# A helical minibinder against a putative anti-sigma-factor antagonist

The starting design was a 94-residue minibinder that laid its first two helices against a mostly helical face of the target, a putative anti-sigma-factor antagonist from Alphaproteobacteria, or possibly one domain of it.

Target sequence: MSITLSVQSAGNVATVVVRGALTSDTQTAFKQQVEPVLSNPSVSKIKLDFSGLQSIEAASSGMLMFLSATAKSKNKSLGVSNANQQVLAVMHKANLGKVLEIA

Starting binder: SLLKEYKKEMKEARIAFKKAINVILGIAADSDDPEDKKQGIALFKGLHKFAKANGLEKAMKKALKEVIKEVSKDPKKKRRLEVAKELYKEYFDN

A model of the two together, with the target as the first chain:
């Protein structure tokens, strides 16, 4: 299973549209594609659009927590939108709502 | 050099782990609810699994050491210190 990211920018907001699955096999590719957005000085708000994300392994919650902390260290916000019920359940069980905005 | 690049990457990771660990300790230790401690410990476990899978475990270990040192200076953060030492012993004290 692969993962595909498309980055759309409007001013200081970058929307990252995610398709596929977040697993131990796709986690590195996901992190590598988000890194340029985290490092872009013109970006202050990052929205992960999970509308095309079919599933997430629980182990990927640590990566999302790390990315949220990285964004905060660079004075950026990181949030997630449009996750399906199965992905939301994993994210809720991992308490990610305490460290990033889930809408 | 490759050594210089490696040290820079590890320093940046350590900074991010410190921020994540401080958030986790707030969740686990700043309330009296034992469920909040359980939730914070679960977040720490997930973070450690990520660190191990990505070759960042040493950076995470150093970050927790630094947090313990910083938290030990504040008597109002006694419970954070207790939880942090418990996690260090469980995951990093061989």
């Amino acid at each position: 299973m692969s993962i595909t990211l498309s980055v759309q920018s409007a001013g200081n907001v970058a929307t990252v549209v995610v398709r596929g699955a977040l697993t131990s096999d796709t986690q590195t590719a996901f992190k590598q594609q988000v890194e340029p957005v985290l490092s872009n000085p013109s970006v202050s708000k990052i929205k992960l659009d999970f509308s095309g994300l079919q599933s997430i392994e629980a182990a990927s919650s640590g990566m999302l927590m790390f990315l949220s902390a990285t964004a905060k260290s660079k004075n950026k916000s990181l949030g997630v939108s449009n996750a399906n019920q199965q992905v939301l359940a994993v994210m809720h069980k991992a308490n990610l709502g305490k460290v990033l905005e889930i809408a | 050099s490759l050594l210089k690049e490696y040290k820079k990457e590890m320093k940046e990771a350590r900074i991010a782990f410190k921020k994540a660990i401080n958030v986790i300790l707030g969740i686990a230790a700043d309330s009296d609810d034992p469920e909040d401690k359980k939730q914070g410990i679960a977040l720490f476990k997930g973070l450690h699994k990520f660190a191990k899978a990505n070759g960042l475990e040493k950076a995470m270990k150093k970050a927790l050491k630094e947090v313990i040192k910083e938290v030990s200076k504040d008597p109002k953060k006694k419970r954070r210190l207790e939880v942090a030492k418990e996690l260090y012993k469980e995951y990093f004290d061989n």

On binder helix 1, A13, A16 and F17 gathered around target F66, K19 lay against target S73, and A20, V23 and I24 covered target M65. From helix 2, L43 met target M65 and A94, while F50 rested on target K31, M63 and F66.

All structures and outcomes here were predicted by a model, with no experimental check. Each mutant was built on the best design so far, called the parent sequence, and compared with it.

## The face around target M65 and F66

The first edit was I to V at position 27, where the isoleucine on helix 1 grazed target K98. The modelled interaction was essentially unchanged, and the parent sequence stayed. Valine grazed the same lysine, so the missing methyl group had probably contributed little.

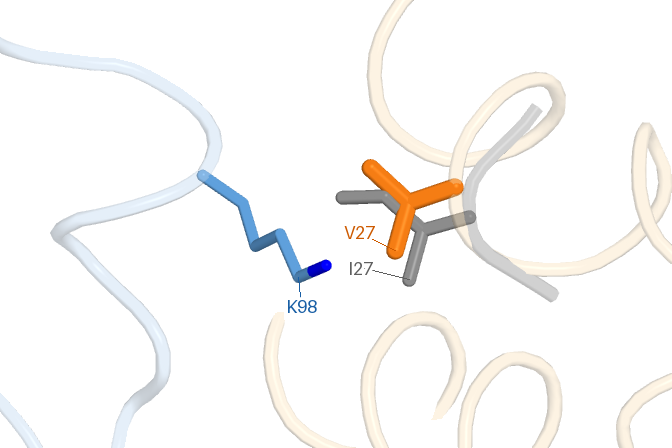
I to V at position 27 beside target K98, with the old side chain gray, the new one orange and target residues blue. Dashes in these pictures mark polar contacts in a single prediction; the text counts only contacts that most of the models share.

Next came A to L at position 16, I to T at position 24 and F to L at position 50. The alanine had touched target F66, the isoleucine target M65, and the phenylalanine target K31, M63 and F66. The predicted loss was large, and the mutant was dropped. The model could not place it reliably, leaving no contacts to show which edit mattered.

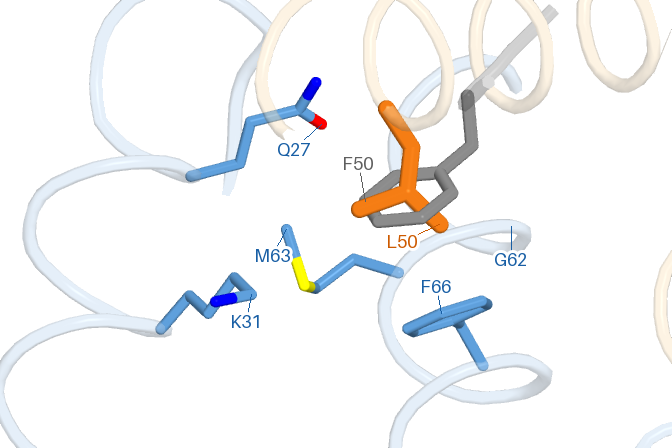
F to L at position 50, with target Q27, K31, M63 and F66.

Another mutant paired F to L at position 50 with F to I at position 17 and K to N at position 49. Both phenylalanines had leaned on target F66, while the lysine brushed target A59. By the model, it was far less likely to bind, and its placement was uncertain. Removing both rings may have left target F66 poorly covered.

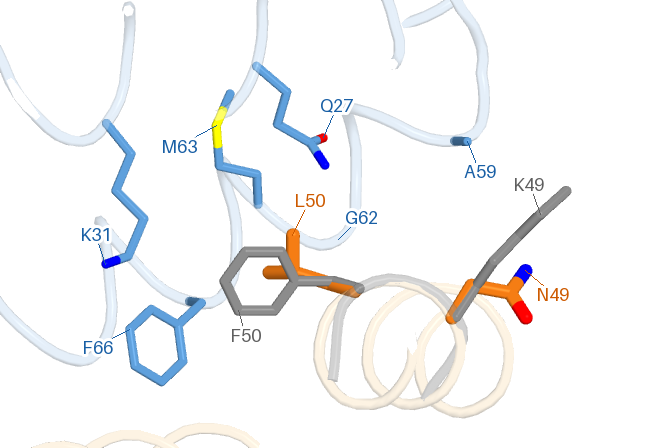
F to L at position 50 and K to N at position 49, overlaid on the parent pose near target K31, A59 and F66.

The same phenylalanines were changed by F to M at position 17 and F to W at position 50, along with Q to H at position 39, which had lightly touched target loop residue N95. The modelled interaction got weaker, and no dependable pose emerged. Keeping an aromatic at position 50 was apparently not enough in this combination.

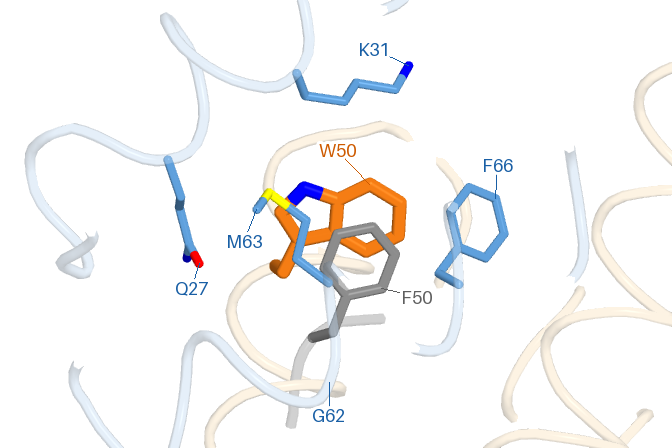
F to W at position 50, with target K31, M63 and F66.

F to W at position 17 and F to I at position 50 then accompanied L to M at position 47. All three old side chains had reached target F66, the leucine only faintly, as it also did target G62. This brought a large predicted loss and no trustworthy complex. The edits conserved greasiness, which suggested that shape mattered too.

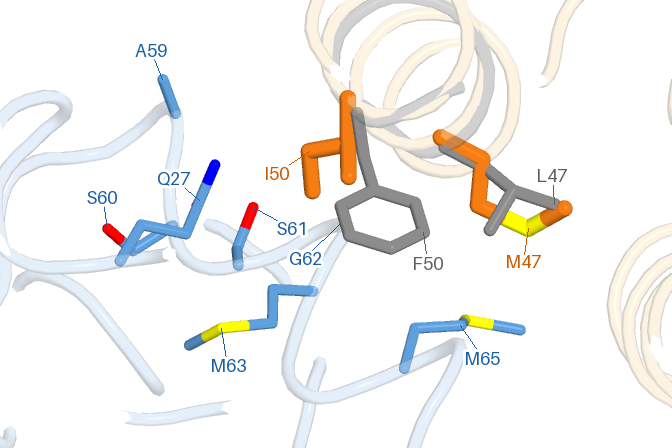
F to I at position 50 and L to M at position 47, overlaid on the parent pose near target G62, M63 and M65.

F to M at position 50 was made alone, replacing the ring that lay on target K31, M63 and F66. The model judged this mutant less likely to bind, so the parent sequence stood. Methionine reached the same residues, and binder K19 picked up target A69. A flexible chain probably filled the site less well than a flat, rigid phenyl ring.

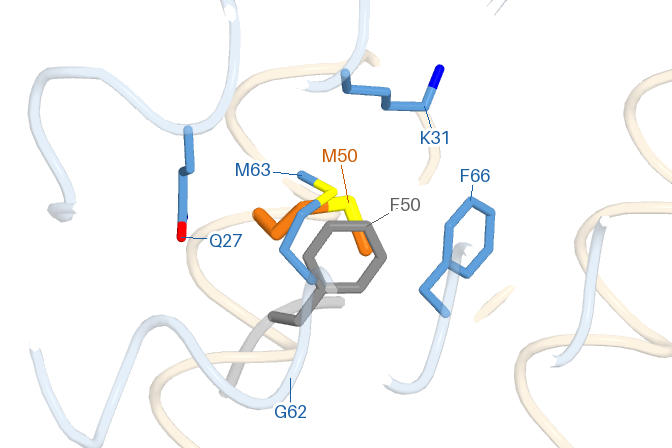
F to M at position 50, with target K31, M63 and F66.

The following mutant carried A to I at position 16, D to E at position 36 and F to Q at position 50. The alanine and phenylalanine had flanked target F66, and the aspartate had no lasting contact. Predicted binding fell sharply, with no reliable pose. Crowding at position 16 or an amide in the greasy site at position 50 could each have contributed.

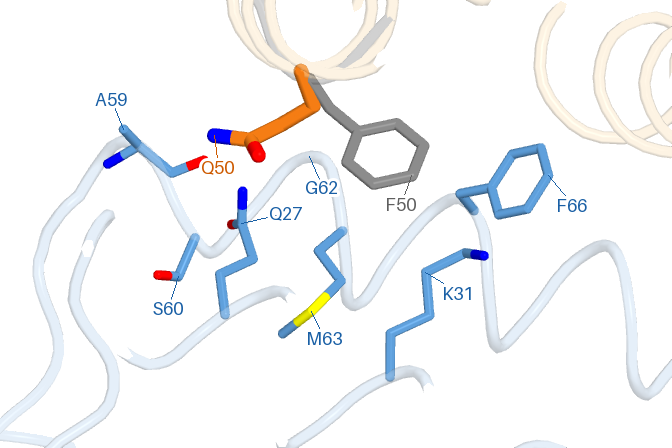
F to Q at position 50, overlaid on the parent pose near target K31, M63 and F66.

A to R at position 16 came with L to F at position 43, changing one residue against target F66 and another against target M65 and A94. The modelled interaction got much weaker, and the binder's position was unresolved. A long, charged arginine seemed a poor fit for an alanine's space, though its effect was not isolated.

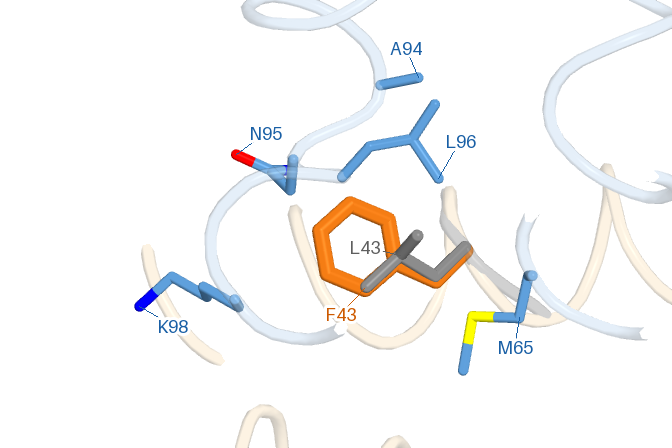
L to F at position 43, overlaid on the parent pose near target M65, A94 and N95.

V to Y at position 23, I to W at position 27 and F to N at position 50 replaced side chains that had met target M65, the edge of target K98 and the patch around target F66, respectively. The result was a large predicted loss without a credible pose. Added bulk on helix 1 and the missing ring on helix 2 were both plausible causes, and the starting design remained the parent sequence.

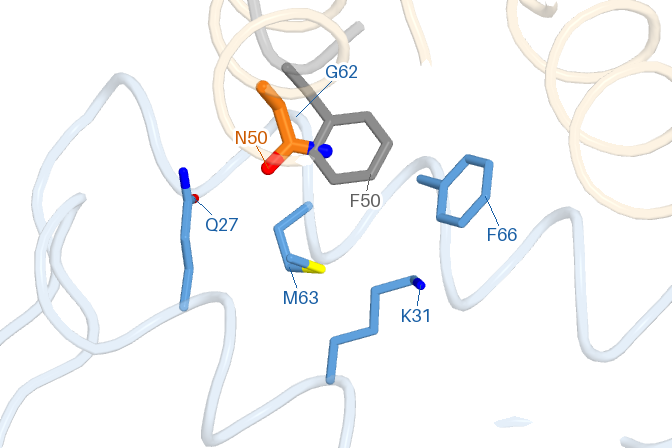
F to N at position 50, with target K31, M63 and F66.

## The rim of the interface

Q to L at position 39 replaced the helix 2 glutamine that skimmed target N95. By the model, binding was about as likely as before, and the edit was not kept. Leucine settled against target K93 and binder K19 reached target A69, apparently to little effect.

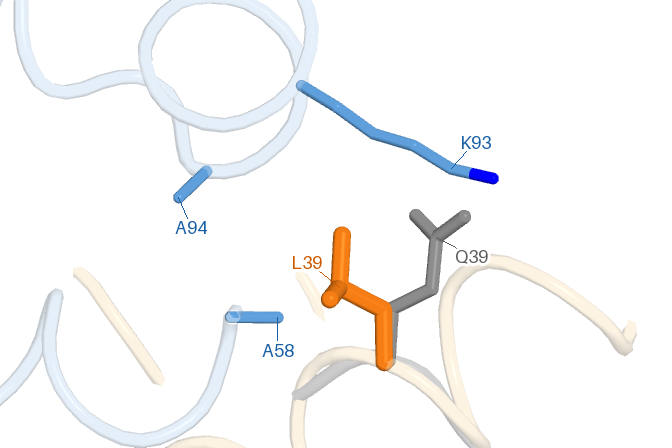
Q to L at position 39 near target K93 and A94, with the old binder overlaid on the new pose.

N to T at position 22 and A to G at position 29 altered helix 1 residues with no persistent target contact. Together they gave a predicted gain, and this mutant became the parent sequence. Neither new residue engaged the target, but binder K19 gained target K72 and binder L47 gained target M65, which binder A20 lost. The helices may have settled differently, although the contacts did not explain the gain.

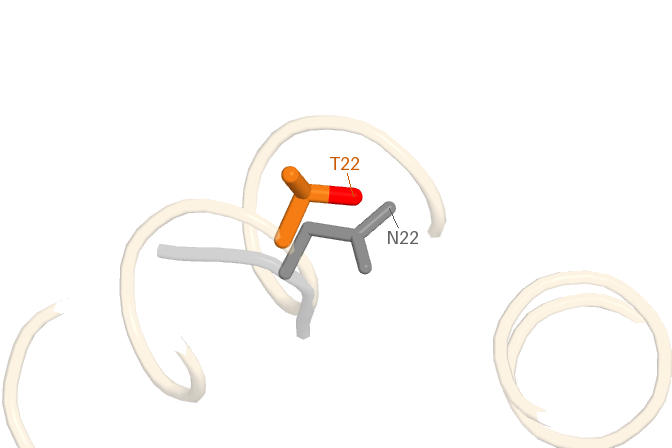
N to T at position 22, with no target residue close enough to draw.

K to I at position 19 changed the lysine now lying against target K72 and S73. The modelled interaction got much stronger, and the edit was carried forward. Isoleucine kept those partners and added target A69. It probably offered a compact hydrophobic surface to that alanine and the stem of target K72, while removing a positive charge beside another.

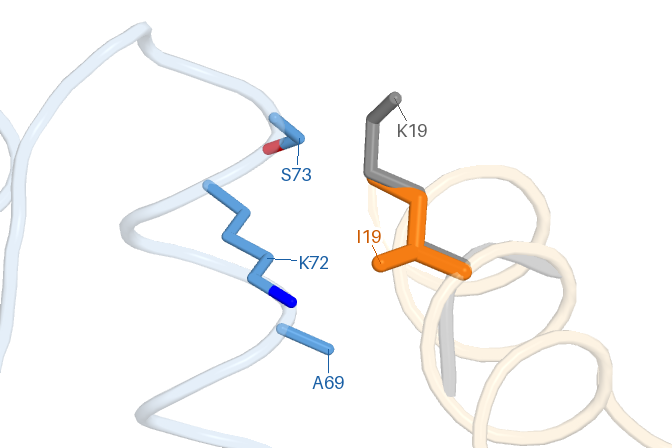
K to I at position 19, with target A69, K72 and S73.

K to R at position 11, V to K at position 23 and N to Q at position 54 came together. The lysine had held no regular contact, the valine now just reached target K72, K98 and V99, and the asparagine brushed target Q27 and K31. The mutant was more likely to bind, by the model, and became the parent sequence. In the binder, R11 stayed free, K23 lay against target V99, Q54 hydrogen-bonded to target T28, and F50 added target Q27. The longer reach at positions 23 and 54 may have helped, but no edit could be credited alone.

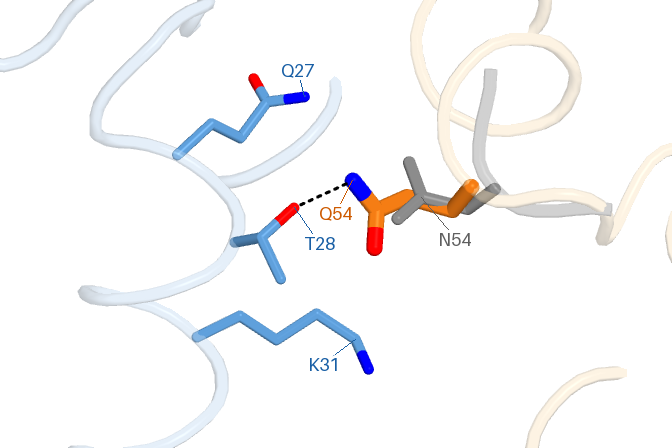
N to Q at position 54, with target Q27, T28 and K31.

## Helix 2 and its neighbours

E to A at position 9 was combined with L to I at position 43 and G to V at position 46. The glutamate had no stable partner, the leucine sat on target M65, N95 and V99, and the glycine grazed target S61, G62 and M65. A predicted loss left the parent sequence in place. Isoleucine added target K98 and valine pressed on target S61 and M65, but binder Q54 lost its bond to target T28. The branched side chains may have nudged helix 2 out of place.

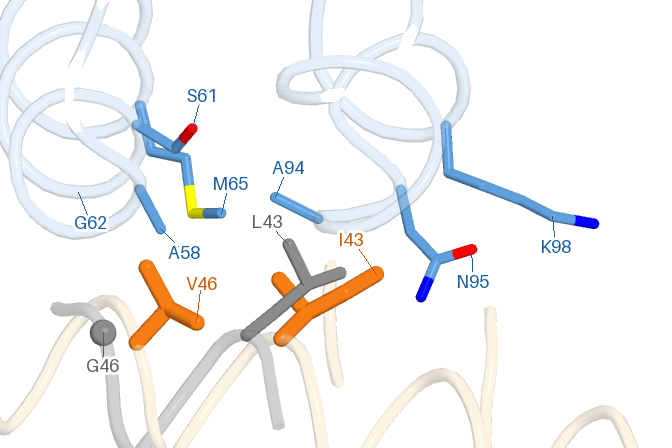
L to I at position 43 and G to V at position 46, with target S61, M65, N95 and K98.

L to E at position 43 changed that leucine on target M65, N95 and V99, alongside A to Q at position 53, which had no steady partner. The modelled interaction weakened, and both edits were discarded. Glutamate retained only target M65, while binder Q53 hydrogen-bonded to target Q27 and binder K23 to the backbone of target K98. Those bonds probably could not repay placing a carboxylate on a hydrophobic patch.

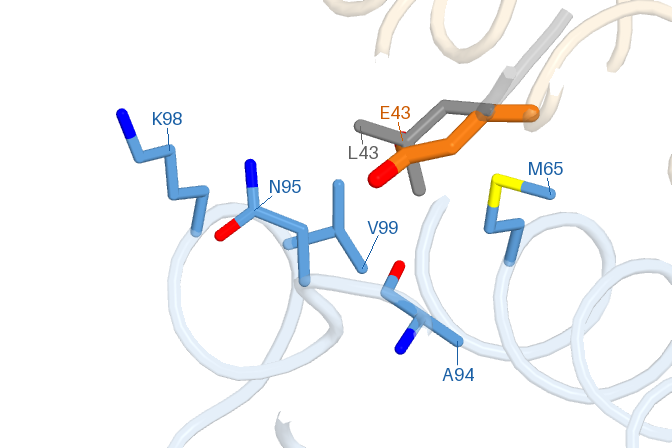
L to E at position 43, with target M65, N95 and V99.

L to Y at position 43 altered the same contact with target M65, N95 and V99 on its own. Predicted binding held level, and the parent sequence kept leucine. Tyrosine preserved those partners, added target K98 and hydrogen-bonded to the backbone of target N95; binder Q39 also bonded to that asparagine. The site evidently had room for a ring, but the new bonds may merely have replaced bonds to water.

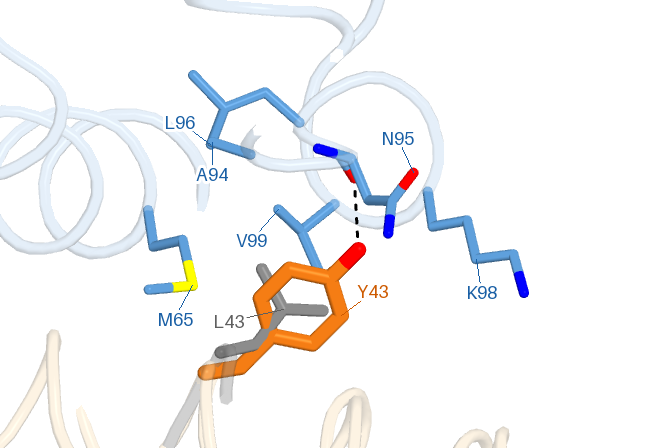
L to Y at position 43, with target M65, N95, K98 and V99.

## The ends of the helix pair

E to D at position 9 shortened a helix 1 side chain with no consistent target contact. The model saw no real difference, and the edit was left behind. Aspartate found no partner either, as suited a position outside the interface.

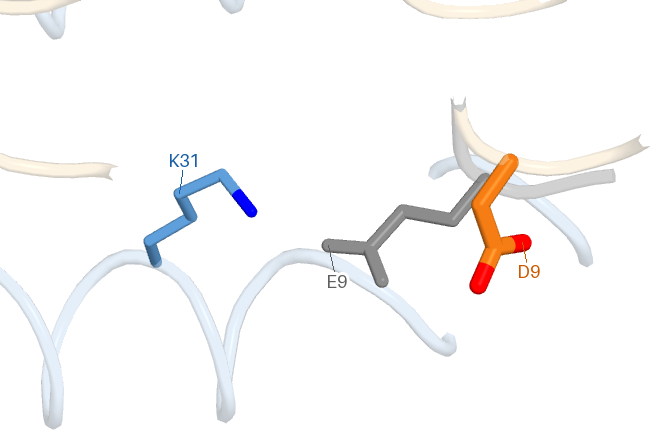
E to D at position 9, with target K31.

A to F at position 53 enlarged a helix 2 residue that had not been engaging the target. There was no clear predicted gain or loss, so alanine stayed. The ring lay on target Q27, a polar neighbour that probably offered little hydrophobic burial.

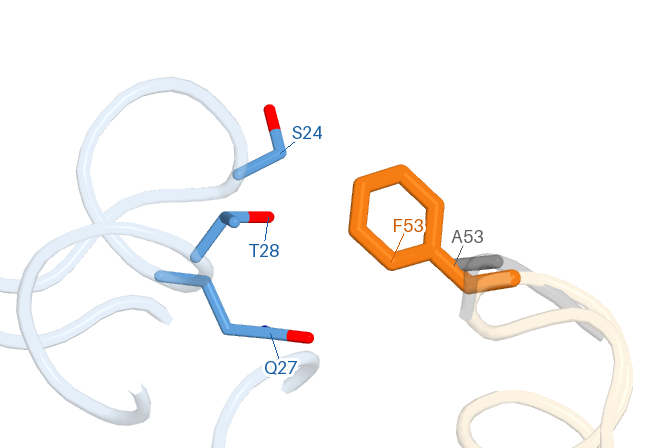
A to F at position 53, with target S24, Q27 and T28.

A to E at position 13, I to Q at position 15 and A to L at position 16 all fell on helix 1. Both alanines had touched target F66, the second also meeting target A69 and T70, while the isoleucine skimmed target S73. The model rated this mutant far less likely to bind, and it was dropped. Glutamate scarcely reached target F66, glutamine lost contact, and leucine gave up target A69. Binder F50 also lost target Q27, and binder L56, on helix 3, lost target F66. Larger side chains had likely propped the surfaces apart.

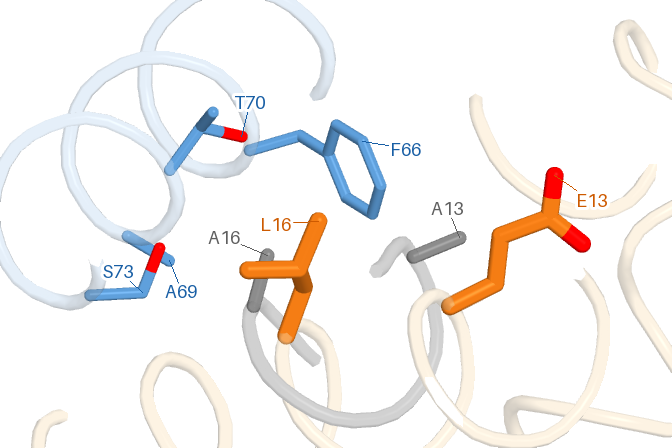
A to L at position 16 and A to E at position 13, with target F66, A69, T70 and S73.

## What the target wants

The best design carried R11, I19, T22, K23, G29 and Q54. By the model, it was far more likely to bind than the start, and its interface was confidently predicted.

Final binder: SLLKEYKKEMREARIAFKIAITKILGIAGDSDDPEDKKQGIALFKGLHKFAKAQGLEKAMKKALKEVIKEVSKDPKKKRRLEVAKELYKEYFDN

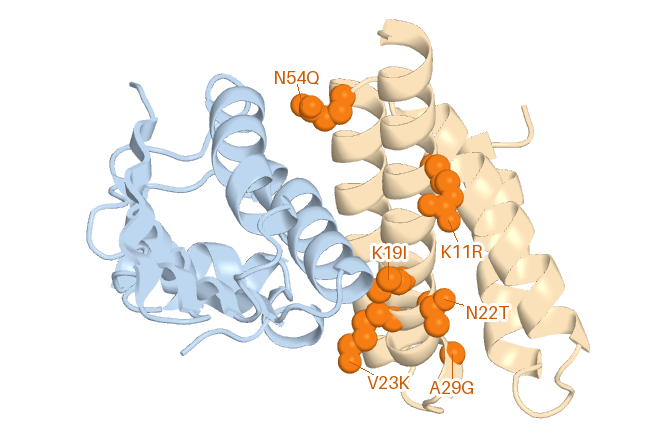
The final complex, with the target pale blue, the binder pale orange and side chains that differ from the start as orange spheres.

The predictions favored enclosing target F66 with binder A13, A16, F17, L47, F50 and L56. Position 50 did best as phenylalanine, with even methionine giving a predicted loss. Positions 13 and 16 appeared to need small residues and position 17 its phenylalanine, although these were only changed alongside other edits.

The clearest predicted gain came from a compact hydrophobe at position 19, facing target A69, K72 and S73. Position 43 suited leucine or tyrosine over target M65 and V99. At the rim, the favored design set binder K23 against target V99, bonded binder Q54 to target T28, and paired binder E12 with target K74 in a salt bridge, despite the like charge of target E35 nearby.

The predictions argued against bulk at position 16, replacing the ring at position 50 and, less certainly, putting acids at positions 13 or 43. Extra contacts from positions 39, 43 and 53 brought no modelled benefit by themselves.